Side-chain changes in a nanobody against a Pedobacter response regulator domain

Target, a response regulatory domain-containing protein from Pedobacter: MKTKILIVDDDEMTLLIHREVLKGSEFSFGAKYFNAAKPALKFIEKNLSYELSFLILLDLEMPGMDGWQLLDHLQISPYKNNIYVVLVTASENEEDKKRAAEYEEVHGFITKPFVIDHFKMLKGIKKVIDSF

Starting nanobody: QVQLQESGGGLVQAGDSLRLSCAASGRTSGIDTMGWFRQAPGKEREFVAASSLFAFYGDSVKGRFTISRNNAKNTVYLQMNSLKPEDTAVYYCVADVPGPDSEYGSWSSDEYWGQGTQVTVSS

The two are predicted to dock like this:
Amino acid sequence: MKTKILIVDDDEMTLLIHREVLKGSEFSFGAKYFNAAKPALKFIEKNLSYELSFLILLDLEMPGMDGWQLLDHLQISPYKNNIYVVLVTASENEEDKKRAAEYEEVHGFITKPFVIDHFKMLKGIKKVIDSF
Amino acid sequence: QVQLQESGGGLVQAGDSLRLSCAASGRTSGIDTMGWFRQAPGKEREFVAASSLFAFYGDSVKGRFTISRNNAKNTVYLQMNSLKPEDTAVYYCVADVPGPDSEYGSWSSDEYWGQGTQVTVSS
């Protein structure tokens, strides 16, 4: 199964930091970085197939279309089983974690900052993707 | 455009060592990360190692393989020690070149791959 890594966060500095953390790892090669949810959604919709899985590091708090709205669009996709989301957010409240658990495409929840210690989670998800 | 050329593959016995090299040519000033993936017959492509500011290793090779990089030559090396039959694979060099995304994204990494070099480890 091919895997495409997407990073979606409206803060350009956060995108740069995420890139520097991922740099040199297996997750950096071919990664795409989006500063808004709507362009990310359009890219995903254009490239949906049974042969491609998406691993998406997604911020919740974005202007315009927020991370929850993006999840809602992905949830109704006919290819939702090829979509794997890890939420990466400044939010620490339990209501967000509880809400996130209602989305089948959500496979992880990371409170910022994103650091190398989180690679264990990402590797676990990649193994699941590769098992199909 | 970046072109990658692997060398150093071959047939060895279990327990032997082998050193792979990968030289980058073309527009090499944009290369951020260089590394190695491998693919055994009938298996998915597996991450082996990458070198940027730090070195990263796949779990199956950690402690046995060492990646190093000569930035002046745009060359990455993979020293493979204590080789096992399960290390048999085609080894691909990869380079990551970040830049602006002309499609819907703000930024993307373009990846470049070599043609691969066969490593065969016999019992």
């Amino acid at each position: 199964m091919k895997t495409k890594i997407l990073i979606v966060d409206d803060d350009e500095m956060t995108l740069l930091i995420h890139r520097e953390v991922l740099k040199g790892s297996e997750f950096s090669f071919g990664a795409k970085y989006f500063n808004a949810a709507k362009p990310a959604l359009k890219f995903i919709e254009k490239n949906l197939s049974y042969e491609l899985s998406f691993l998406i590091l997604l911020d919740l708090e974005m202007p315009g279309m927020d991370g929850w709205q993006l999840l809602d669009h992905l949830q109704i996709s006919p290819y939702k089983n090829n979509i794997y989301v890890v939420l990466v957010t400044a939010s620490e409240n339990e209501e967000d974690k509880k809400r996130a658990a209602e989305y089948e495409e959500v496979h992880g929840f990371i409170t910022k900052p994103f650091v190398i210690d989180h690679f264990k989670m990402l590797k676990g998800i990649k193994k699941v993707i590769d098992s199909f | 455009q970046v072109q990658l050329q692997e060398s150093g593959g071959g047939l060895v016995q279990a327990g032997d060592s082998l050193r792979l090299s990968c030289a980058a040519s073309g527009r090499t000033s944009g290369i951020d990360t260089m590394g190695w993936f491998r693919q055994a017959p009938g298996k998915e492509r597996e991450f082996v190692a990458a070198s940027s500011l730090f070195a990263f290793y796949g779990d199956s090779v950690k402690g046995r393989f060492t990646i190093s990089r000569n930035n002046a030559k745009n060359t990455v090396y993979l020293q493979m020690n204590s080789l096992k039959p399960e290390d048999t694979a085609v080894y691909y060099c990869v380079a990551d070149v970040p830049g602006p995304d002309s499609e819907y994204g703000s930024w993307s990494s373009d990846e470049y791959w070599g043609q691969g070099t066969q490593v065969t480890v016999s019992s």

The site spans the target's helix bearing Arg19, the loop from Lys23 to Phe29, and the strand from Gly30 to Phe34. The nanobody's CDR1, CDR2 and framework gather around the loop, while CDR3 runs along the strand. Residues are numbered sequentially along each chain, not by an antibody scheme. All structures and binding effects here are computed, and only experiments could confirm them. Each mutant is made from, and compared with, the best design so far.

1. The nanobody's Ser52 changes to Asp and Asp96 to Gly. Ser52, in CDR2, lies against the target's Lys23 and hydrogen-bonds to its backbone; Asp96, in CDR3, rests on the target's Phe29. The modelled interface deteriorates, and the mutant has no reliable placement on the target. Glycine may remove support from Phe29 and loosen CDR3, although either mutation could be responsible.

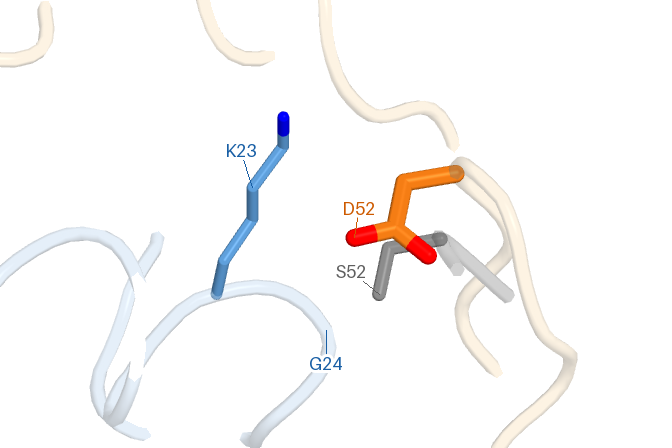
Ser52 to Asp near the target's Lys23 and Gly24, with the old side chain gray, the new one orange and target residues blue. The close-ups each come from a single predicted structure, whose polar contacts are dashed; the text goes by what most predictions agree on, which may be fewer bonds.

2. In CDR3, Ala95 becomes Leu and Asp101 becomes Lys. Ala95 only grazes the target's Phe29, whereas Asp101 forms a salt bridge with its Lys32. The pair is predicted to weaken binding, and the binding geometry becomes uncertain. Charge reversal plausibly turns attraction to Lys32 into repulsion, though the larger leucine may also contribute.

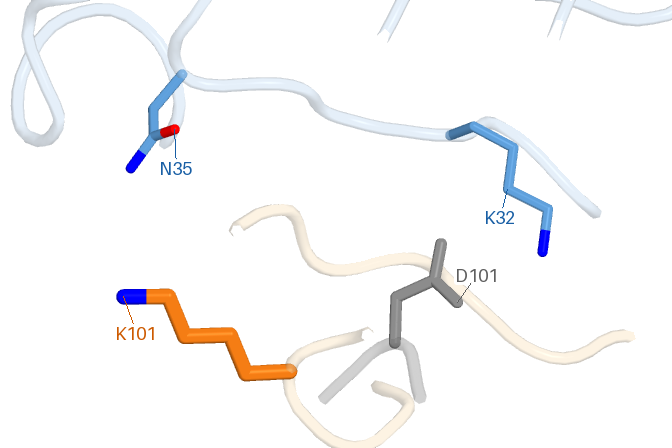
Asp101 to Lys, with the target's Lys32 and Asn35.

3. This mutant combines Gly30 to Ser in CDR1 with Trp107 to Arg in CDR3. Gly30 has no lasting contact with the target. Trp107 lies against the target's Arg19 and Tyr33 and makes a backbone hydrogen bond with the latter. The result is a predicted loss, with no dependable model of the complex. An aromatic ring can stack on an arginine, so replacing it with another positive charge may be costly.

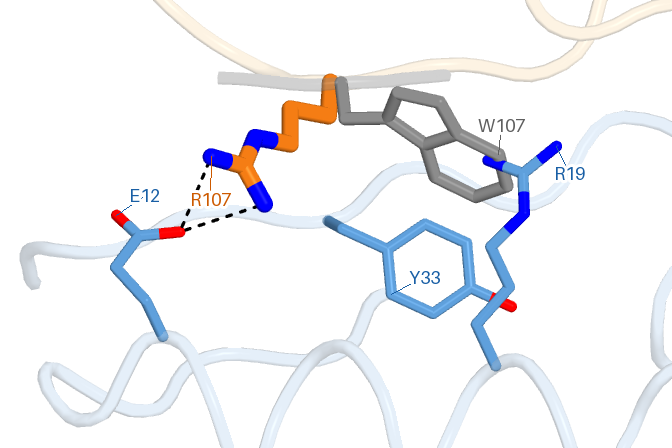
Trp107 to Arg, with the target's Glu12, Arg19 and Tyr33.

4. Gly105 changes to Ala and Ser108 to Val, both in CDR3. Gly105 makes no steady contact, and Ser108 touches the target's Lys32. The modelled interface is about as good as before. Ala105 reaches the target's Phe34 and Val108 stays on Lys32, while the nanobody's Phe56 loses touch with the target's Ser25. Both positions seem to accept a little more bulk. The starting design remains the best so far.

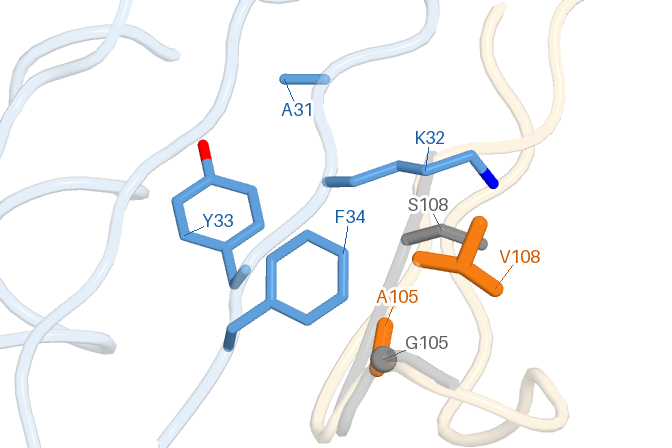
Ser108 to Val and Gly105 to Ala, with the target's Ala31, Lys32, Tyr33 and Phe34.

5. Ser52, which hydrogen-bonds to the backbone of the target's Lys23, becomes Lys, and CDR3's Pro98, which rests on the target's Arg19, becomes Asn. The calculation disfavors this mutant and finds no convincing orientation for it. Lys52 would bring positive charge close to Lys23, and Asn98 gives up proline's rigidity and nonpolar surface. Either could explain the result.

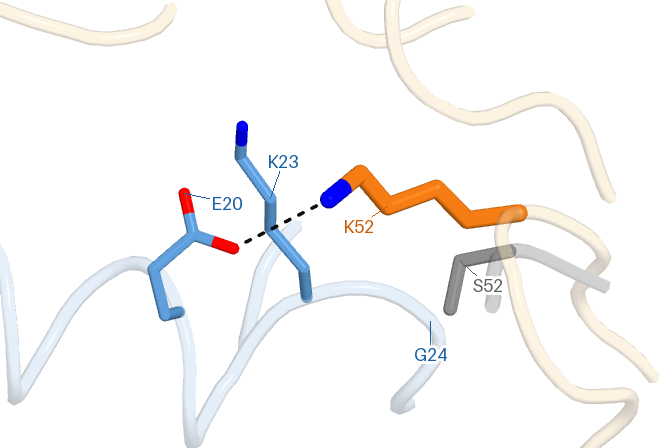
Ser52 to Lys, with the target's Glu20, Lys23 and Gly24.

6. The mutations are Val94 to Ile and Pro98 to Gln. These CDR3 residues touch the target's Phe29 and Arg19, respectively. The combination is computed to be unfavorable, and its contacts cannot be assigned with confidence. Isoleucine's extra carbon may crowd Phe29. Alternatively, since Asn98 also accompanies a predicted loss, a flexible amide may be a poor substitute for the proline ring.

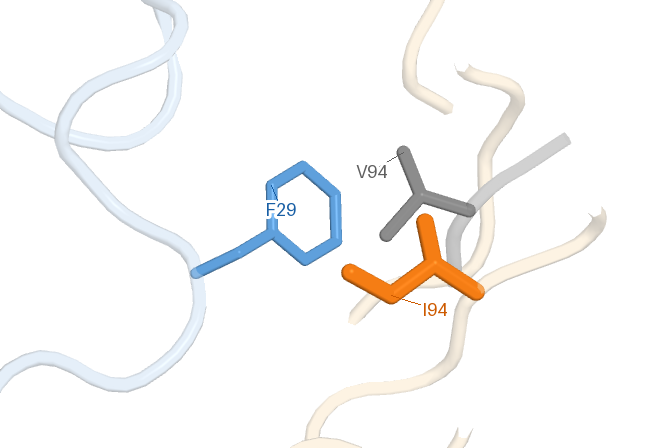
Val94 to Ile, with the target's Phe29.

7. Trp107 changes to Ala and Ser109 to Asn. Both lie along the target's strand, making backbone hydrogen bonds to Tyr33 and Ala31, respectively; Trp107 also covers the target's Arg19, and Ser109 touches its Gly30. A predicted loss follows, without a well-defined complex. Backbone bonds can in principle survive substitution, but the tryptophan ring may help hold this stretch in place, and asparagine may fit poorly so near the strand.

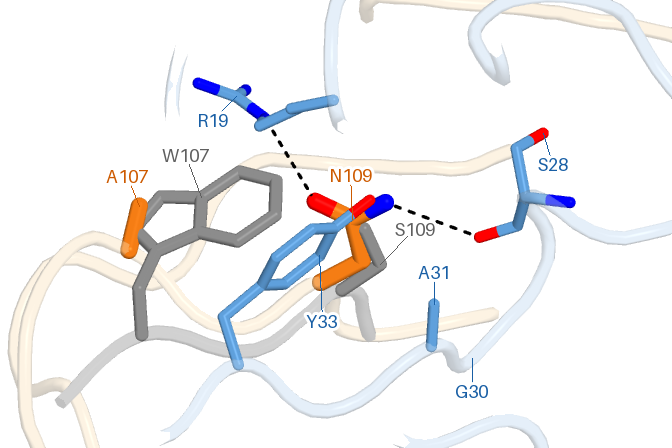
Ser109 to Asn and Trp107 to Ala, with the target's Arg19, Ser28, Gly30, Ala31 and Tyr33.

8. Ala50 in CDR2 becomes Phe, and Ser109 becomes Trp. Ala50 sits against the target's Gly24 and Phe29, and Ser109 against its Gly30 and the backbone of Ala31. The modelled interface deteriorates, leaving the nanobody's position unresolved. Both original residues are small and approach the target closely, so a large ring at either place could push the proteins apart.

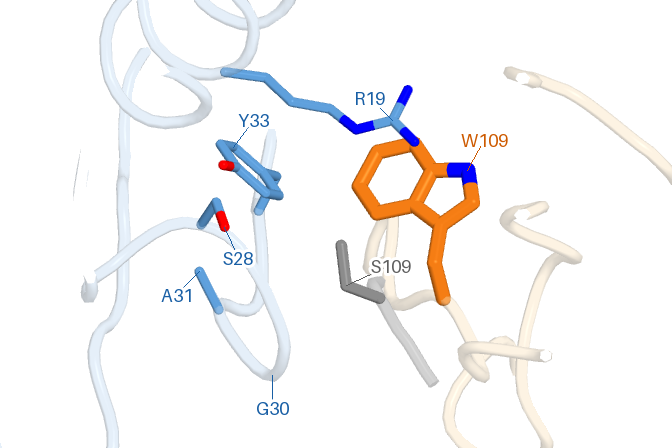
Ser109 to Trp, with the target's Arg19, Ser28, Gly30, Ala31 and Tyr33.

9. Gly105, which has no regular partner, changes to Asp, and Ser109, beside the target's Gly30 and Ala31, changes to Gly. Predicted binding is essentially unchanged. Gly109 loses the Gly30 contact but keeps the backbone bond to Ala31. Asp105 touches the target's Pro39, and the nanobody's Tyr104 reaches its Lys46. The serine side chain thus appears dispensable here, perhaps because the backbone does the work. The starting design is retained.

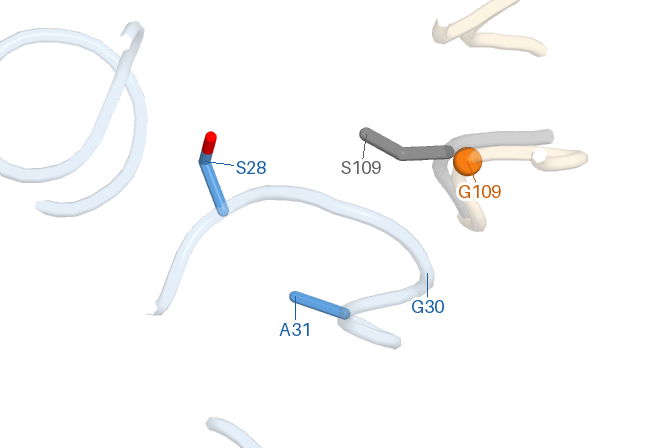
Ser109 to Gly, with the target's Ser28, Gly30 and Ala31.

10. Phe54 in CDR2 becomes Arg, and Pro98 becomes Tyr. Phe54 has no persistent target contact, while Pro98 lies on the target's Arg19. The modelled interface improves. Arg54 reaches the target's Ile116, and Tyr98 meets both Arg19 and Tyr33, although the nanobody's Trp107 no longer packs against Tyr33. Tyrosine offers a broad ring that Asn and Gln lack, and arginine offers reach; either or both may account for the gain. Both are carried forward in the new best design so far.

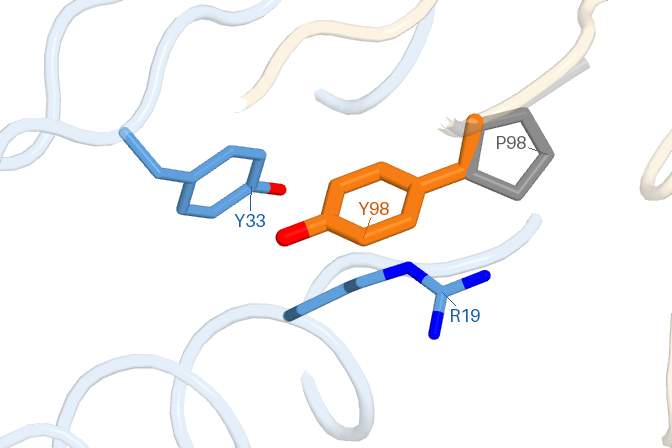
Pro98 to Tyr, with the target's Arg19 and Tyr33.

11. Arg54, now against the target's Ile116, changes to Gly, and CDR3's Glu111, against the target's Gly30, changes to Asp. This is predicted to weaken binding. Asp111 still touches Gly30, but Gly54 has no steady partner. The nanobody's Glu44 also loses its hydrogen bond to the backbone of the target's Met1, and its Phe47 and Ala50 leave the target's Ser25 and Gly24. Arg54 may help seat the nanobody, though shortening residue 111 could also matter.

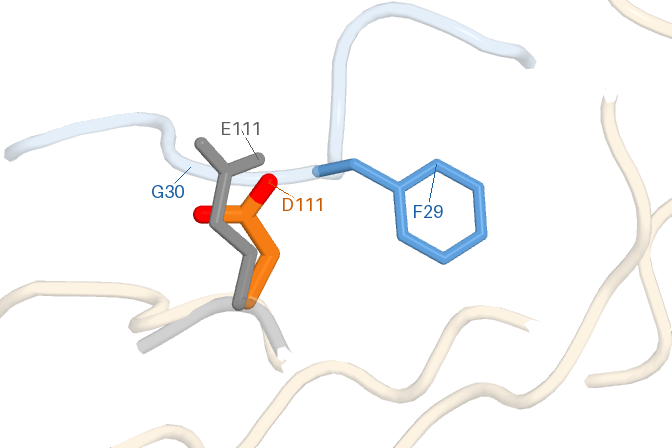
Glu111 to Asp, with the target's Phe29 and Gly30.

12. Gly35 in CDR1 becomes Trp, and Glu111 becomes Ser. Gly35 just brushes the target's Phe29, and Glu111 touches its Gly30. The predicted loss is large, and no trustworthy arrangement of the complex emerges. Tryptophan probably fills space that Phe29 occupies among the nanobody's side chains, although a cost from Ser111 cannot be excluded.

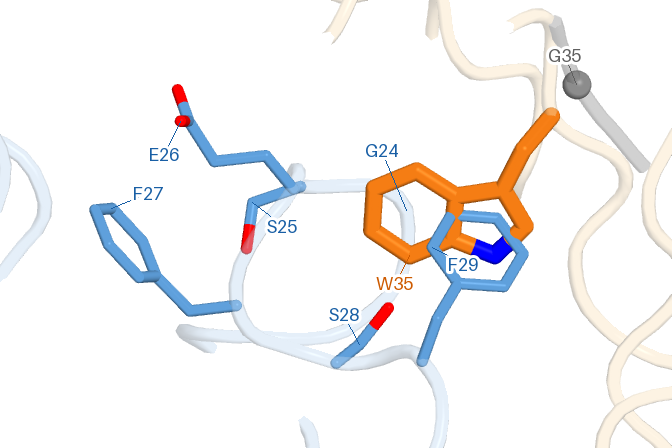
Gly35 to Trp, with the mutant overlaid on the earlier design's pose beside the target's Gly24 through Phe29.

13. In CDR2, Ser52 changes to Tyr and Asp59 to Asn. Ser52 contacts the target's Lys23, and Asp59 forms a salt bridge with its Lys123. The calculation strongly disfavors the mutant and cannot place it securely. Asparagine keeps aspartate's shape but lacks the charge for that bridge, while a rigid tyrosine ring may be hard to accommodate beside Lys23.

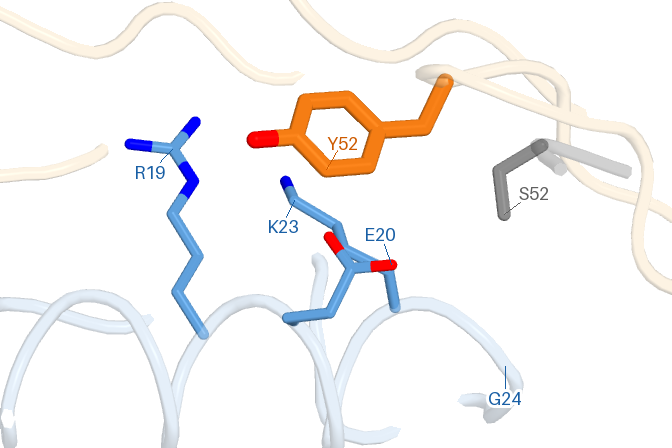
Ser52 to Tyr, with the target's Arg19, Glu20, Lys23 and Gly24.

14. Asp96 becomes Leu, and Ser108 becomes Trp. Asp96 rests on the target's Phe29; Ser108, in the best design so far, only skims its Ala31 and Lys32. The modelled interface deteriorates sharply, and the docking is left in doubt. Position 108 accepts valine, but tryptophan may be too large. Asp96 may also have a polar role in shaping CDR3 that neither Leu nor Gly can fill.

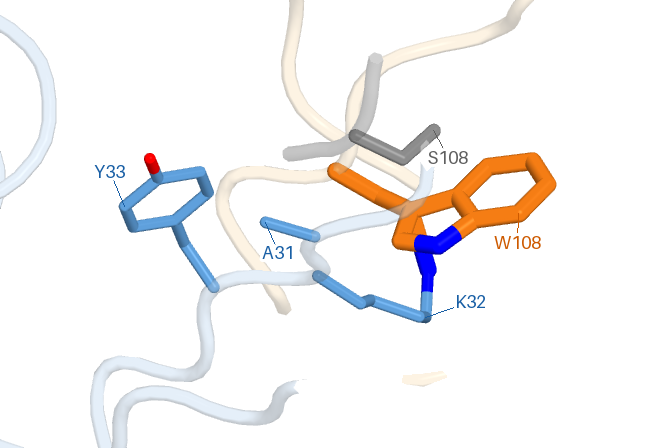
Ser108 to Trp, with the target's Ala31, Lys32 and Tyr33.

15. Ser52, hydrogen-bonded to the backbone of the target's Lys23, changes to Glu, and Glu111, beside the target's Gly30, changes to Thr. The computed effect is roughly neutral, so neither is kept. Glu52 still touches Lys23 but lacks the hydrogen bond. Thr111 contacts the target's Phe29 and hydrogen-bonds to the backbone of Gly30, possibly compensating. Position 52 can therefore hold a longer, acidic residue, and the earlier loss with Asp52 may owe more to the accompanying Gly96.

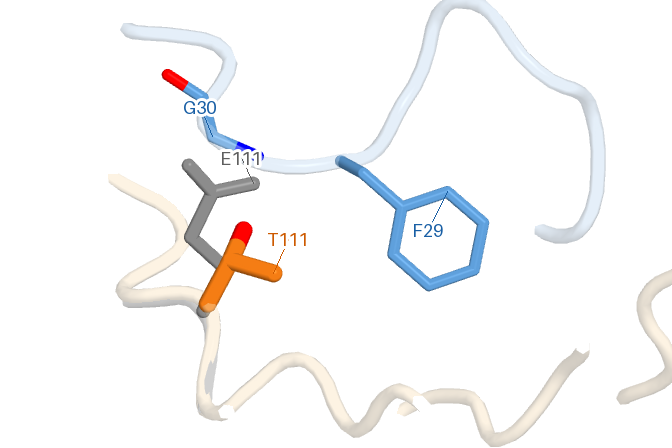
Glu111 to Thr, with the target's Phe29 and Gly30.

16. Asp32 in CDR1 becomes Glu, and Leu53 in CDR2 becomes Ser. Asp32 forms salt bridges with the target's Arg19 and Lys23, while Leu53 scarcely reaches its Glu20. The result is a large predicted gain, and both mutations are kept. Glu32 preserves the salt bridges, and Ser53 has no steady contact. New hydrogen bonds join the nanobody's Thr33 to the target's Gly24 backbone, and its Asp96 to the target's Ser28. However, the nanobody's Ser52 loses its hydrogen bond, Phe47 and Ala50 lose some packing, and Glu44 nears the target's like-charged Asp130. A longer acid or the removal of a little-used leucine may let the loops settle better, but the contacts do not explain the size of the gain.

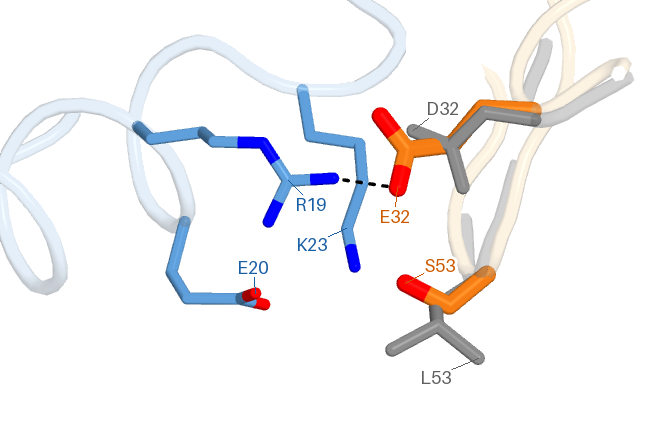
Asp32 to Glu and Leu53 to Ser, with the target's Arg19, Glu20 and Lys23.

The best design overall is mutant 16, carrying Asp32 to Glu, Leu53 to Ser, Phe54 to Arg and Pro98 to Tyr. It is predicted to bind much more strongly than the starting nanobody, with moderate confidence in the modelled interface.

Final nanobody: QVQLQESGGGLVQAGDSLRLSCAASGRTSGIETMGWFRQAPGKEREFVAASSSRAFYGDSVKGRFTISRNNAKNTVYLQMNSLKPEDTAVYYCVADVYGPDSEYGSWSSDEYWGQGTQVTVSS

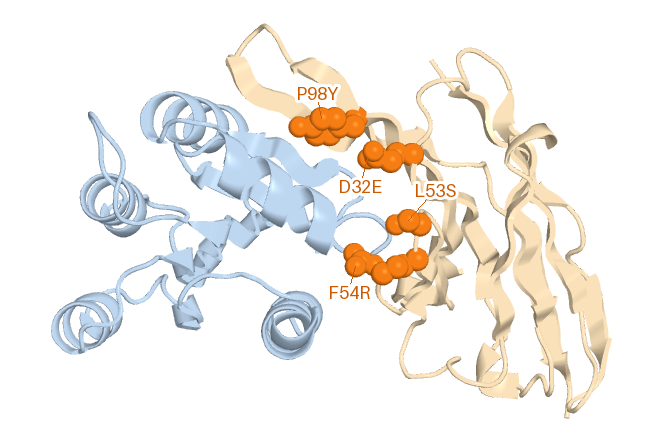
The final complex, with the target pale blue, the nanobody pale orange and the side chains that differ from the start as orange spheres.

Because mutations come in pairs, the preferences at single positions remain inferences. The predictions favor a binder that meets this target's positive charges with acids: Glu32 for Arg19 and Lys23, Asp101 for Lys32, and Asp59 for Lys123. They favor a snug seat for the target's Phe29, formed by the nanobody's Thr33, Phe37, Ala50, Val94 and Asp96, with Gly35 left small.

Along the target's strand, the favored design pairs backbone to backbone through Trp107 and Ser109, and sets Tyr98 against the target's Arg19 and Tyr33, and Tyr104 against its Phe34, Lys42 and Phe43. In CDR2, a long polar side chain appears to suit position 54: in the final model, Arg54 touches the target's Ile116 and hydrogen-bonds to the backbone of its Glu20 and Val21.

The calculations argue against large rings at nanobody positions 35, 50, 52, 108 and 109, against replacing Trp107 or Asp96, and against removing or reversing the charges that face the target's lysines.